Mutating a minibinder against an archaeal probable thymidylate kinase

Target sequence: MFIVFEGIDGSGKSTIARRIAKHLSSLGHDIFLTEEPTTTWMGKDVRRAIEEEKNPLSQALLFFADRAEHVEAIKKNLEDGKIVISDRYVYSTFAYQGAQMEKLMPLDKALKWLEGVYEPMRLDPDMVILLKIEPRRGLDFVNTRDFKEKFEREEFLERVQDIYMDLADKYGFFVVDSNRNLNEVYEDVRKIIDDRI

Starting binder sequence: SKLLWLSYFLSDPFAARGFRVAMADPDASDEEKVRRFREGAREARREEEAEIGPFGDEDDEDGIGGFELRSLEDLEEDFRAALRLLR

A model of the two together, with the target as the first chain:
Amino acid sequence: MFIVFEGIDGSGKSTIARRIAKHLSSLGHDIFLTEEPTTTWMGKDVRRAIEEEKNPLSQALLFFADRAEHVEAIKKNLEDGKIVISDRYVYSTFAYQGAQMEKLMPLDKALKWLEGVYEPMRLDPDMVILLKIEPRRGLDFVNTRDFKEKFEREEFLERVQDIYMDLADKYGFFVVDSNRNLNEVYEDVRKIIDDRI
Amino acid sequence: SKLLWLSYFLSDPFAARGFRVAMADPDASDEEKVRRFREGAREARREEEAEIGPFGDEDDEDGIGGFELRSLEDLEEDFRAALRLLR
């Protein structure tokens, strides 16, 4: 079984994924817990490209290079009978890089290209859990005075969330409201997964 | 923008705690901020591990394997990048 967690920054996604992994392990399953970008040198290059604000096509292609290797590791663990849990997958690239590329071309064209790059390495998850949350207003605890930059961040993450909702309809994601306390979110996710394993 | 990268970095709950601890004194040196960051991130990780247990518990021999989630060293490297962006 291949399970993916998706969501914008601040959704609690990584914490929920770790708790689910621990829960399933306590039930006797073998778990492979992983993430994208990976912790490999390719994943580190993705993180650098994000930090340096490289062209969105470059970011997308670096994500796909990292993902091509990651999919091989995922397949091996699935063949070994493990449940694979990934914190982010290709749908993060569709949403984030799709939103960035929308400034350059129509979104449908961007997504078509991104889906085309995905096709040779395609591995469909059995479940995708989308943690839906309102983008947090600004980084108030970050001492920055650029209100335009804070507003631009919120607008971007709102667009990423909207694209995630379109992907949820297309690919059949389980959408979970994350605007609640962490334990309530965890219990809803746990029930979804326990009902289907 | 730089705030998008910061949002990405701070989405990690350990990074978020470390950042808050480090930036509590904005006049501290960068190396003092890094030290405080590491301490805050480590404390947050201890609190989570106390609540839900570390991966690789005695009952999980080879049960949870594969890619490691980001280390405290990786988070510290990203925090140094955050300090550069905030200058």

The starting binder lays its first helix against target Asp9, Ile50, Arg153 and Phe156. Its later helices reach target Phe141, Arg18, Arg19, Arg47 and the strand around target Phe32. All structures and changes in binding here come from computation, not experiment.

Each step mutates the reference, meaning the best design so far. Target residues are marked as such, and all others belong to the binder.

Step 1. Q: Could you tell me whether valine in place of Leu4 and phenylalanine in place of Trp5 improve the predicted affinity? A: Yes, predicted affinity improves greatly, and this becomes the reference. In the first helix, Val4 keeps target Phe156 but trades target Arg153 and Leu157 for target Ile50, Tyr96 and Gln100. Phe5 rests against target Ile50 and Glu51, as tryptophan does. Ser7 gains hydrogen bonds to target Asp9 and Tyr96. The smaller side chains may seat the helix better, though neither can be credited alone.

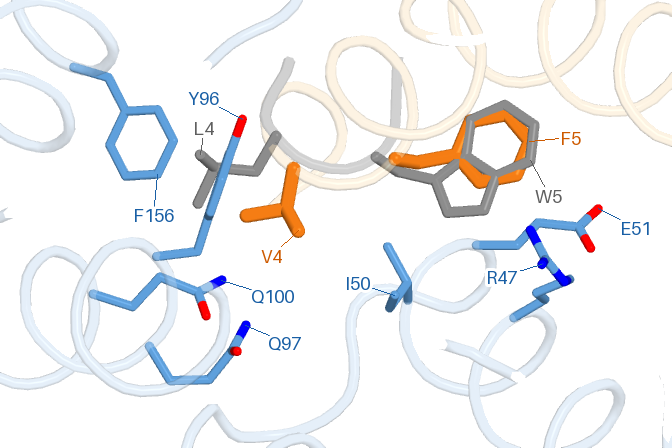
Valine in place of Leu4 and phenylalanine in place of Trp5 near target Ile50, Tyr96 and Phe156, with the old binder overlaid on the new pose (old side chains gray, new orange, target residues blue). Here and below, any dashes link polar atoms that lie close in one sampled model; the text goes by what most predictions agree on, which may be fewer bonds.

Step 2. Q: State whether valine in place of Ile52, with aspartate in place of Gly53, is favourable or unfavourable for binding. A: Neither; the prediction looks about neutral, and the reference stays. Val52, ending the third helix, keeps target Arg19 and adds target Lys22. Asp53, like glycine, only grazes that lysine despite its opposite charge, and Pro54 loses its backbone hydrogen bond to it.

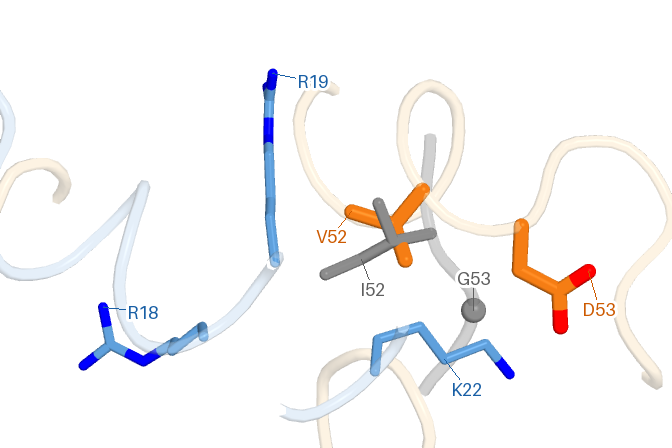
Valine in place of Ile52 and aspartate in place of Gly53, near target Arg19 and Lys22.

Step 3. Q: What happens to binding when the binder carries tryptophan in place of Phe5, alanine in place of Ser11 and glutamine in place of Asp74? A: Predicted binding deteriorates sharply, and the mutations are dropped. No reliable pose emerges, so the new contacts are unknown. Alanine lacks the hydroxyl of Ser11, which hydrogen-bonds to target Arg88, and tryptophan adds bulk beside target Ile50. Either may contribute, whereas Asp74 has no lasting contact to lose.

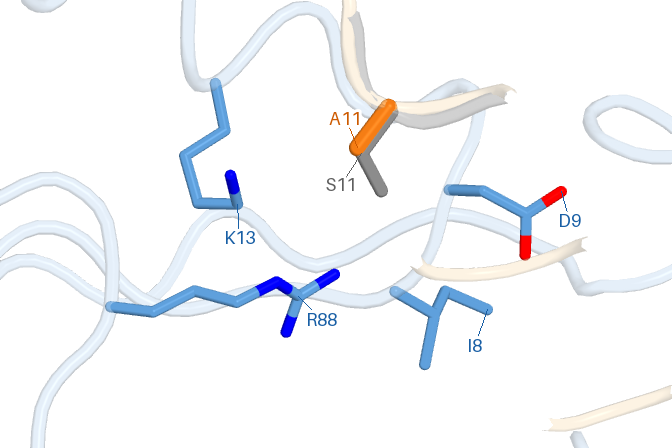
Alanine in place of Ser11, with target Asp9 and Arg88.

Step 4. Q: Do valine in place of Ile52, lysine in place of Ser71 and glutamine in place of Asp74 improve affinity? A: Yes, computed affinity improves, and all three carry forward. Val52 stays against target Arg19, while previously unengaged positions in the fourth helix join the interface. Lys71 forms a salt bridge with target Glu35, despite the like charge of target Arg47 nearby. Gln74 lies against target Thr39 and Arg47 and hydrogen-bonds to target Lys44. These polar pairings plausibly explain the gain, although the pose also shifts, bonding Ser7 to target Arg153.

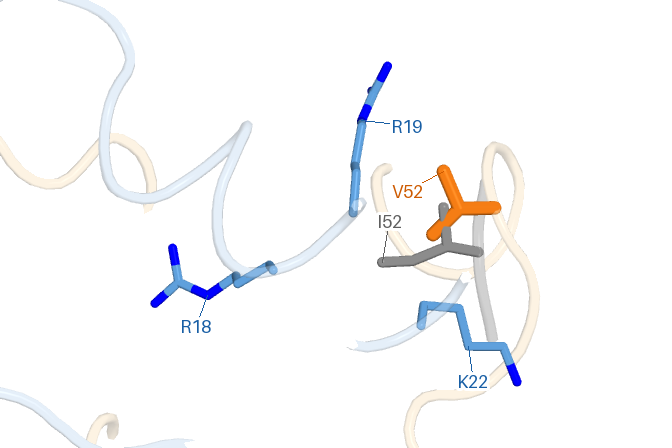
Valine in place of Ile52, near target Arg18, Arg19 and Lys22.

Step 5. Q: State whether isoleucine in place of Val52, methionine in place of Glu68 and threonine in place of Lys71 are favourable or unfavourable. A: Unfavourable in the prediction, so the reference stands. Ile52 adds contact with target Lys22, and Met68 reaches target Phe32 and Thr34 as the pose shifts. However, the salt bridges from Glu68 to target Arg18 and from Lys71 to target Glu35 vanish. The added packing apparently cannot replace those charge pairs.

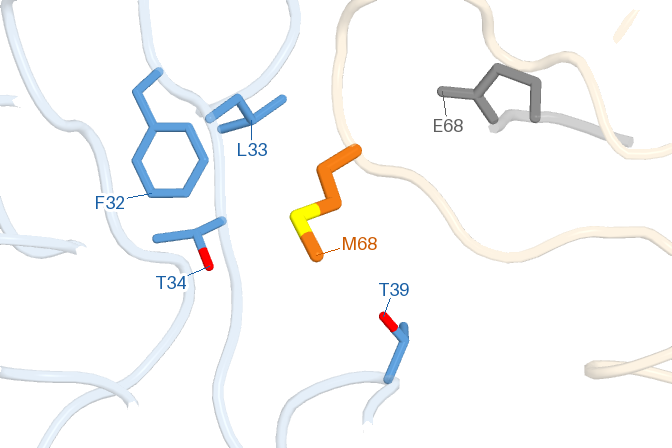
Methionine in place of Glu68, near target Phe32 and Thr34, with the old binder overlaid on the new pose.

Step 6. Q: What happens to binding with leucine in place of Val52, alanine in place of Gly53 and arginine in place of Pro54? A: Modelled binding deteriorates greatly, and none is kept. Leu52 touches target Arg19 and Lys22, but Ala53 and Arg54 find no stable partner. The backbone hydrogen bond from position 54 to target Lys22 disappears, and the pose moves. Glycine and proline have unusual backbone preferences, so replacing both may reshape this loop.

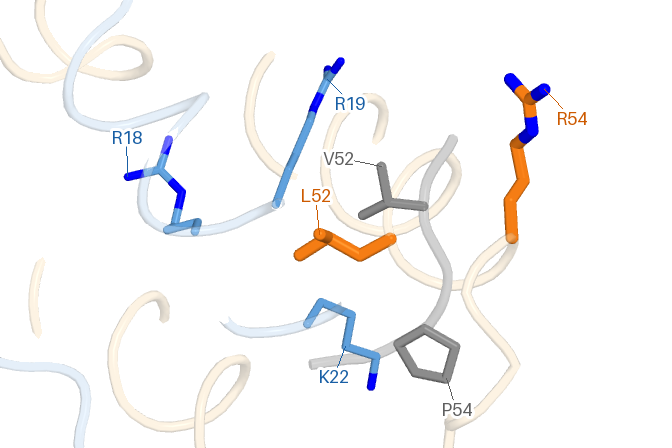
Leucine in place of Val52 and arginine in place of Pro54, with target Arg19 and Lys22.

Step 7. Q: Could you tell me whether tryptophan in place of Phe5, methionine in place of Glu68 and threonine in place of Lys71 improve affinity? A: No, predicted affinity drops, and the reference stays. Trp5 keeps target Ile50 and Glu51, but in a shifted pose Met68 only brushes target Arg18 and Thr71 disengages. The same salt bridges are lost as in step 5, strengthening the inference that at least one matters.

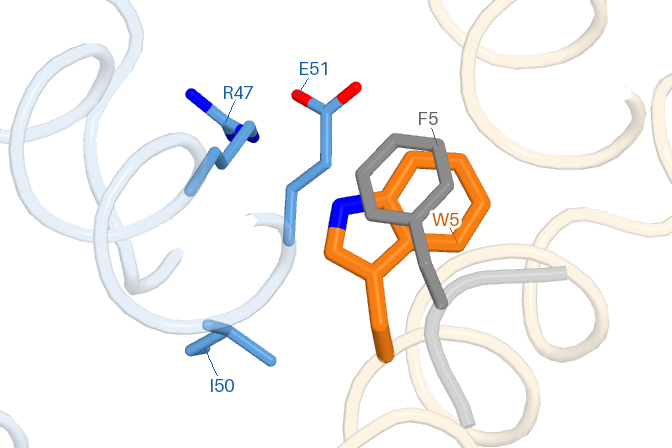
Tryptophan in place of Phe5, near target Arg47, Ile50 and Glu51.

Step 8. Q: State whether glutamate in place of Leu10, tyrosine in place of Asp12 and serine in place of Ala16 are favourable or unfavourable. A: Strongly unfavourable for predicted binding, so they are discarded. Glu10 keeps target Phe141 and hydrogen-bonds to the backbone of target Leu139 and Asp140, but brings a negative charge close to that aspartate. In the following loop, Tyr12 rests on target Ser14 and forfeits the salt bridge to target Arg18. These electrostatic costs seem to outweigh the gains, including Ser16 meeting target Phe141.

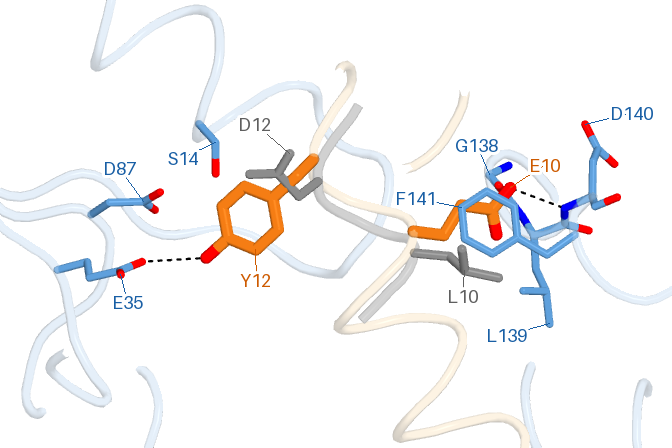
Glutamate in place of Leu10 and tyrosine in place of Asp12, with target Ser14, Asp140 and Phe141.

Step 9. Q: What happens to binding when the binder carries phenylalanine in place of Lys2 and proline in place of Val52? A: Binding is expected to deteriorate, and the reference holds. Position 2 only skims target Glu149 with either side chain. Pro52 leaves target Arg19, and Pro54 loses its hydrogen bond to target Lys22. Glu48 and Glu68 switch their salt bridges from target arginines to that lysine. Proline, lacking an amide hydrogen, may distort the end of the third helix.

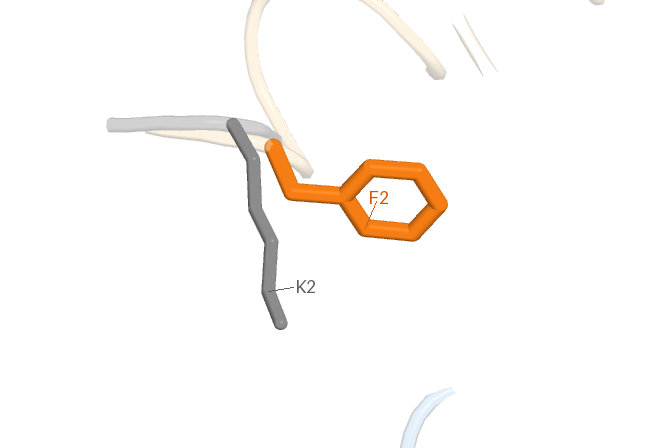
Phenylalanine in place of Lys2, with no target residue close enough to draw.

Step 10. Q: Do asparagine in place of Ser1, asparagine in place of Phe14 and isoleucine in place of Leu85 improve affinity? A: No, computed affinity drops steeply, and none carries forward. Asn1 keeps the backbone hydrogen bond to target Glu53 but loses the bond to target Glu149. Ile85 still meets target Glu51. In the second helix, Asn14 hardly reaches target Arg18, against which Phe14 rests. Aromatic rings pack well on arginine, so this loss is a plausible, though unisolated, cause.

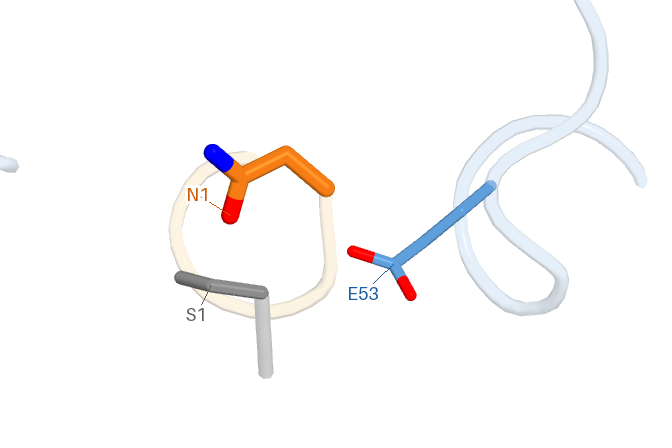
Asparagine in place of Ser1, near target Glu53, with the old binder overlaid on the new pose.

Step 11. Q: State whether alanine in place of Tyr8, with aspartate in place of Gln74, is favourable or unfavourable. A: Highly unfavourable in the prediction, and the reference remains. The binder can no longer be placed reliably. In the reference, Tyr8 leans on target Pro37 and Gln74 hydrogen-bonds to target Lys44. Earlier references adopt a pose with Asp74, so suspicion falls mainly on losing the tyrosine ring.

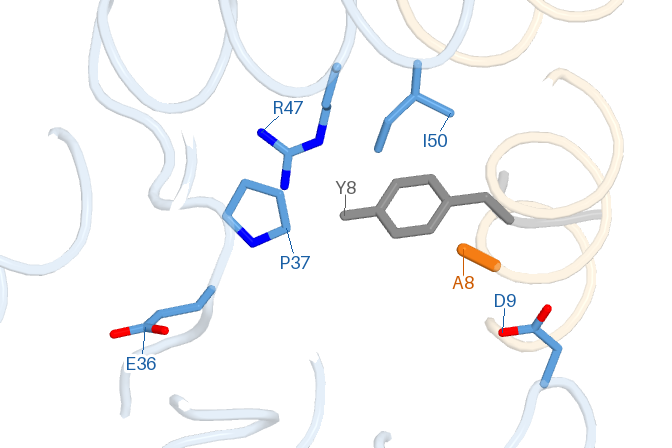
Alanine in place of Tyr8, with target Asp9, Pro37 and Arg47.

Step 12. Q: What happens to binding with serine in place of Leu3, leucine in place of Val4 and lysine in place of the binder's Glu51? A: Predicted binding improves, giving a new reference. Leu4 makes hydrophobic contact with target Phe156, whereas Val4 now only grazes target Ile50 and Arg153. Ile64 also gains target Leu33. Yet Ser3 gives up leucine's packing against target Leu139 and Glu149, and Lys51 sits near the like charge of target Arg19. The contacts explain this gain only partly.

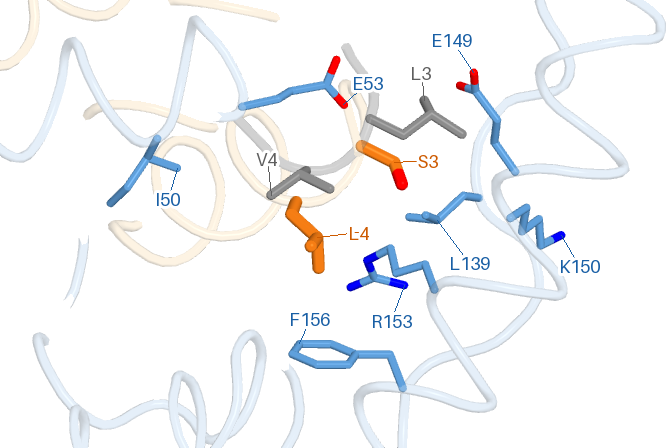
Serine in place of Leu3 and leucine in place of Val4, near target Glu149, Arg153 and Phe156.

Step 13. Q: Could you tell me whether leucine in place of Ser3, serine in place of Pro54 and serine in place of Ala82 improve affinity? A: Yes, modelled affinity improves, and all three join the reference. Where Ser3 makes only glancing contact, Leu3 nestles against target Leu139, Thr144, Glu149 and Lys150. Ser54 preserves the backbone hydrogen bond to target Lys22, and position 82 stays off the interface. Leucine's larger nonpolar surface seems the likeliest contributor, though Phe19 also gains target Phe141 and Val142.

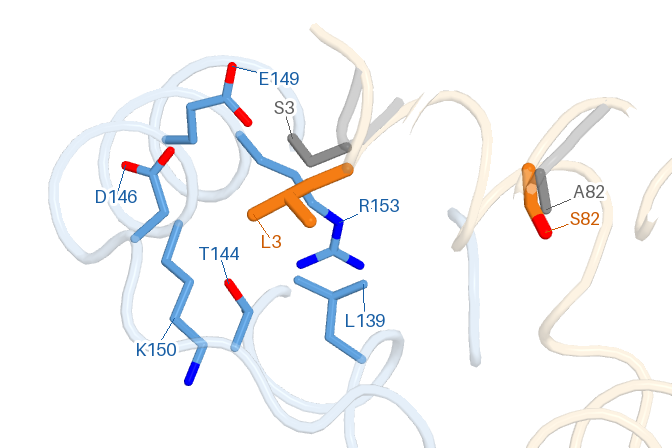
Leucine in place of Ser3 and serine in place of Ala82, with target Leu139, Thr144, Glu149 and Lys150.

Step 14. Q: State whether leucine in place of Pro13, arginine in place of Ala16 and isoleucine in place of Ala81 are favourable or unfavourable. A: Unfavourable for computed binding, so the reference stays. Leu13 settles on target Thr15 and Ile81 on target Glu51. However, Arg16 loses alanine's contact with target Phe141, Leu3 leaves target Leu139 and Lys150, and Tyr8 loses its backbone hydrogen bond to target Asp9. The added bulk may unseat the first helix.

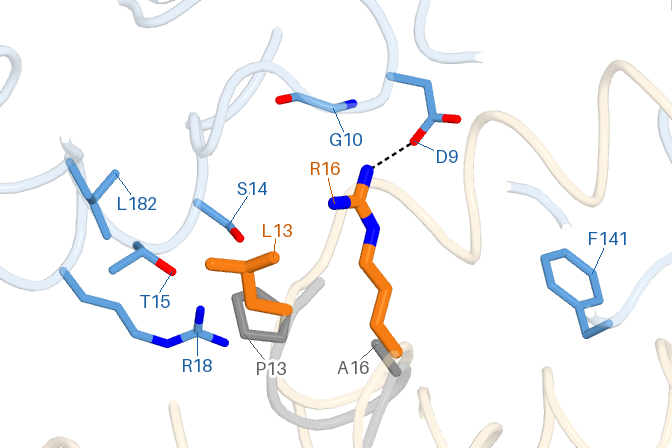
Leucine in place of Pro13 and arginine in place of Ala16, with target Asp9, Thr15 and Phe141.

Step 15. Q: What happens to binding when the binder carries histidine in place of Lys2, isoleucine in place of Asp12 and methionine in place of Arg84? A: Predicted binding deteriorates severely, and the mutations are dropped. His2 loosens the contact with target Glu149. Ile12 loses the hydrogen bond to target Ser14 and the salt bridge to target Arg18, while Met84 loses the salt bridge to target Glu51. Neither nonpolar replacement finds a steady partner, suggesting that these positions favour complementary charges.

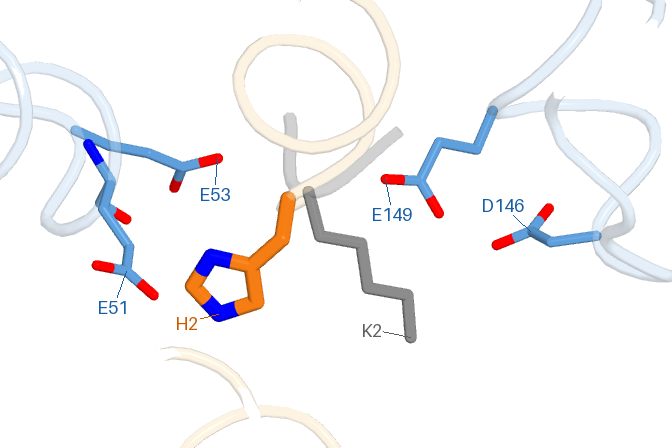
Histidine in place of Lys2, near target Glu51, Glu53 and Glu149.

The best design comes from step 13 and is predicted to bind far better than the start. Its net mutations are Phe5, Lys51, Val52, Ser54, Lys71, Gln74 and Ser82.

Final binder sequence: SKLLFLSYFLSDPFAARGFRVAMADPDASDEEKVRRFREGAREARREEEAKVGSFGDEDDEDGIGGFELRKLEQLEEDFRASLRLLR

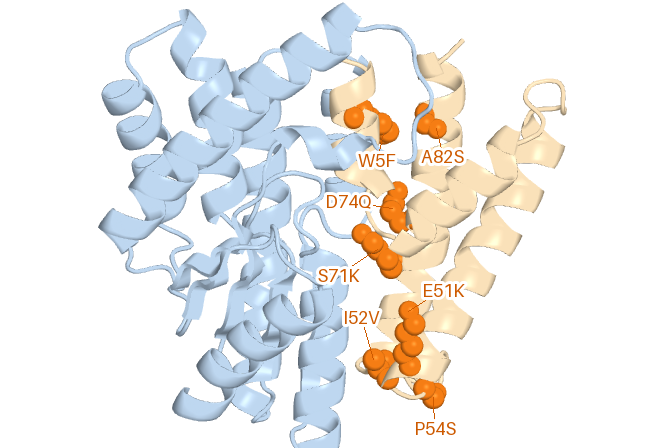
The final complex, with the target pale blue, the binder pale orange and side chains that differ from the start as orange spheres.

The predictions favour a first helix that offers nonpolar and aromatic side chains: Leu3 against target Leu139, Leu4 against target Phe156, Phe5 against target Ile50, Tyr8 against target Arg88 and Tyr96, and Leu10 against target Phe141. Among them, the small, polar Ser7 hydrogen-bonds to target Asp9 and Arg153. Beyond that helix, they favour aromatic Phe14 on target Arg18, an aliphatic residue at position 52, and a loop whose backbone reaches target Lys22.

Around this packing, the predictions favour matched polar partners: Asp12 and Glu68 for target Arg18, Lys71 for target Glu35, Gln74 for target Lys44, and Arg84 for target Glu51. They disfavour removing those charges, losing the rings at positions 8 and 14, placing an acid beside target Asp140, putting proline at position 52, or replacing Gly53 and Pro54 together. Because the mutations come in groups, each single-position preference remains an inference.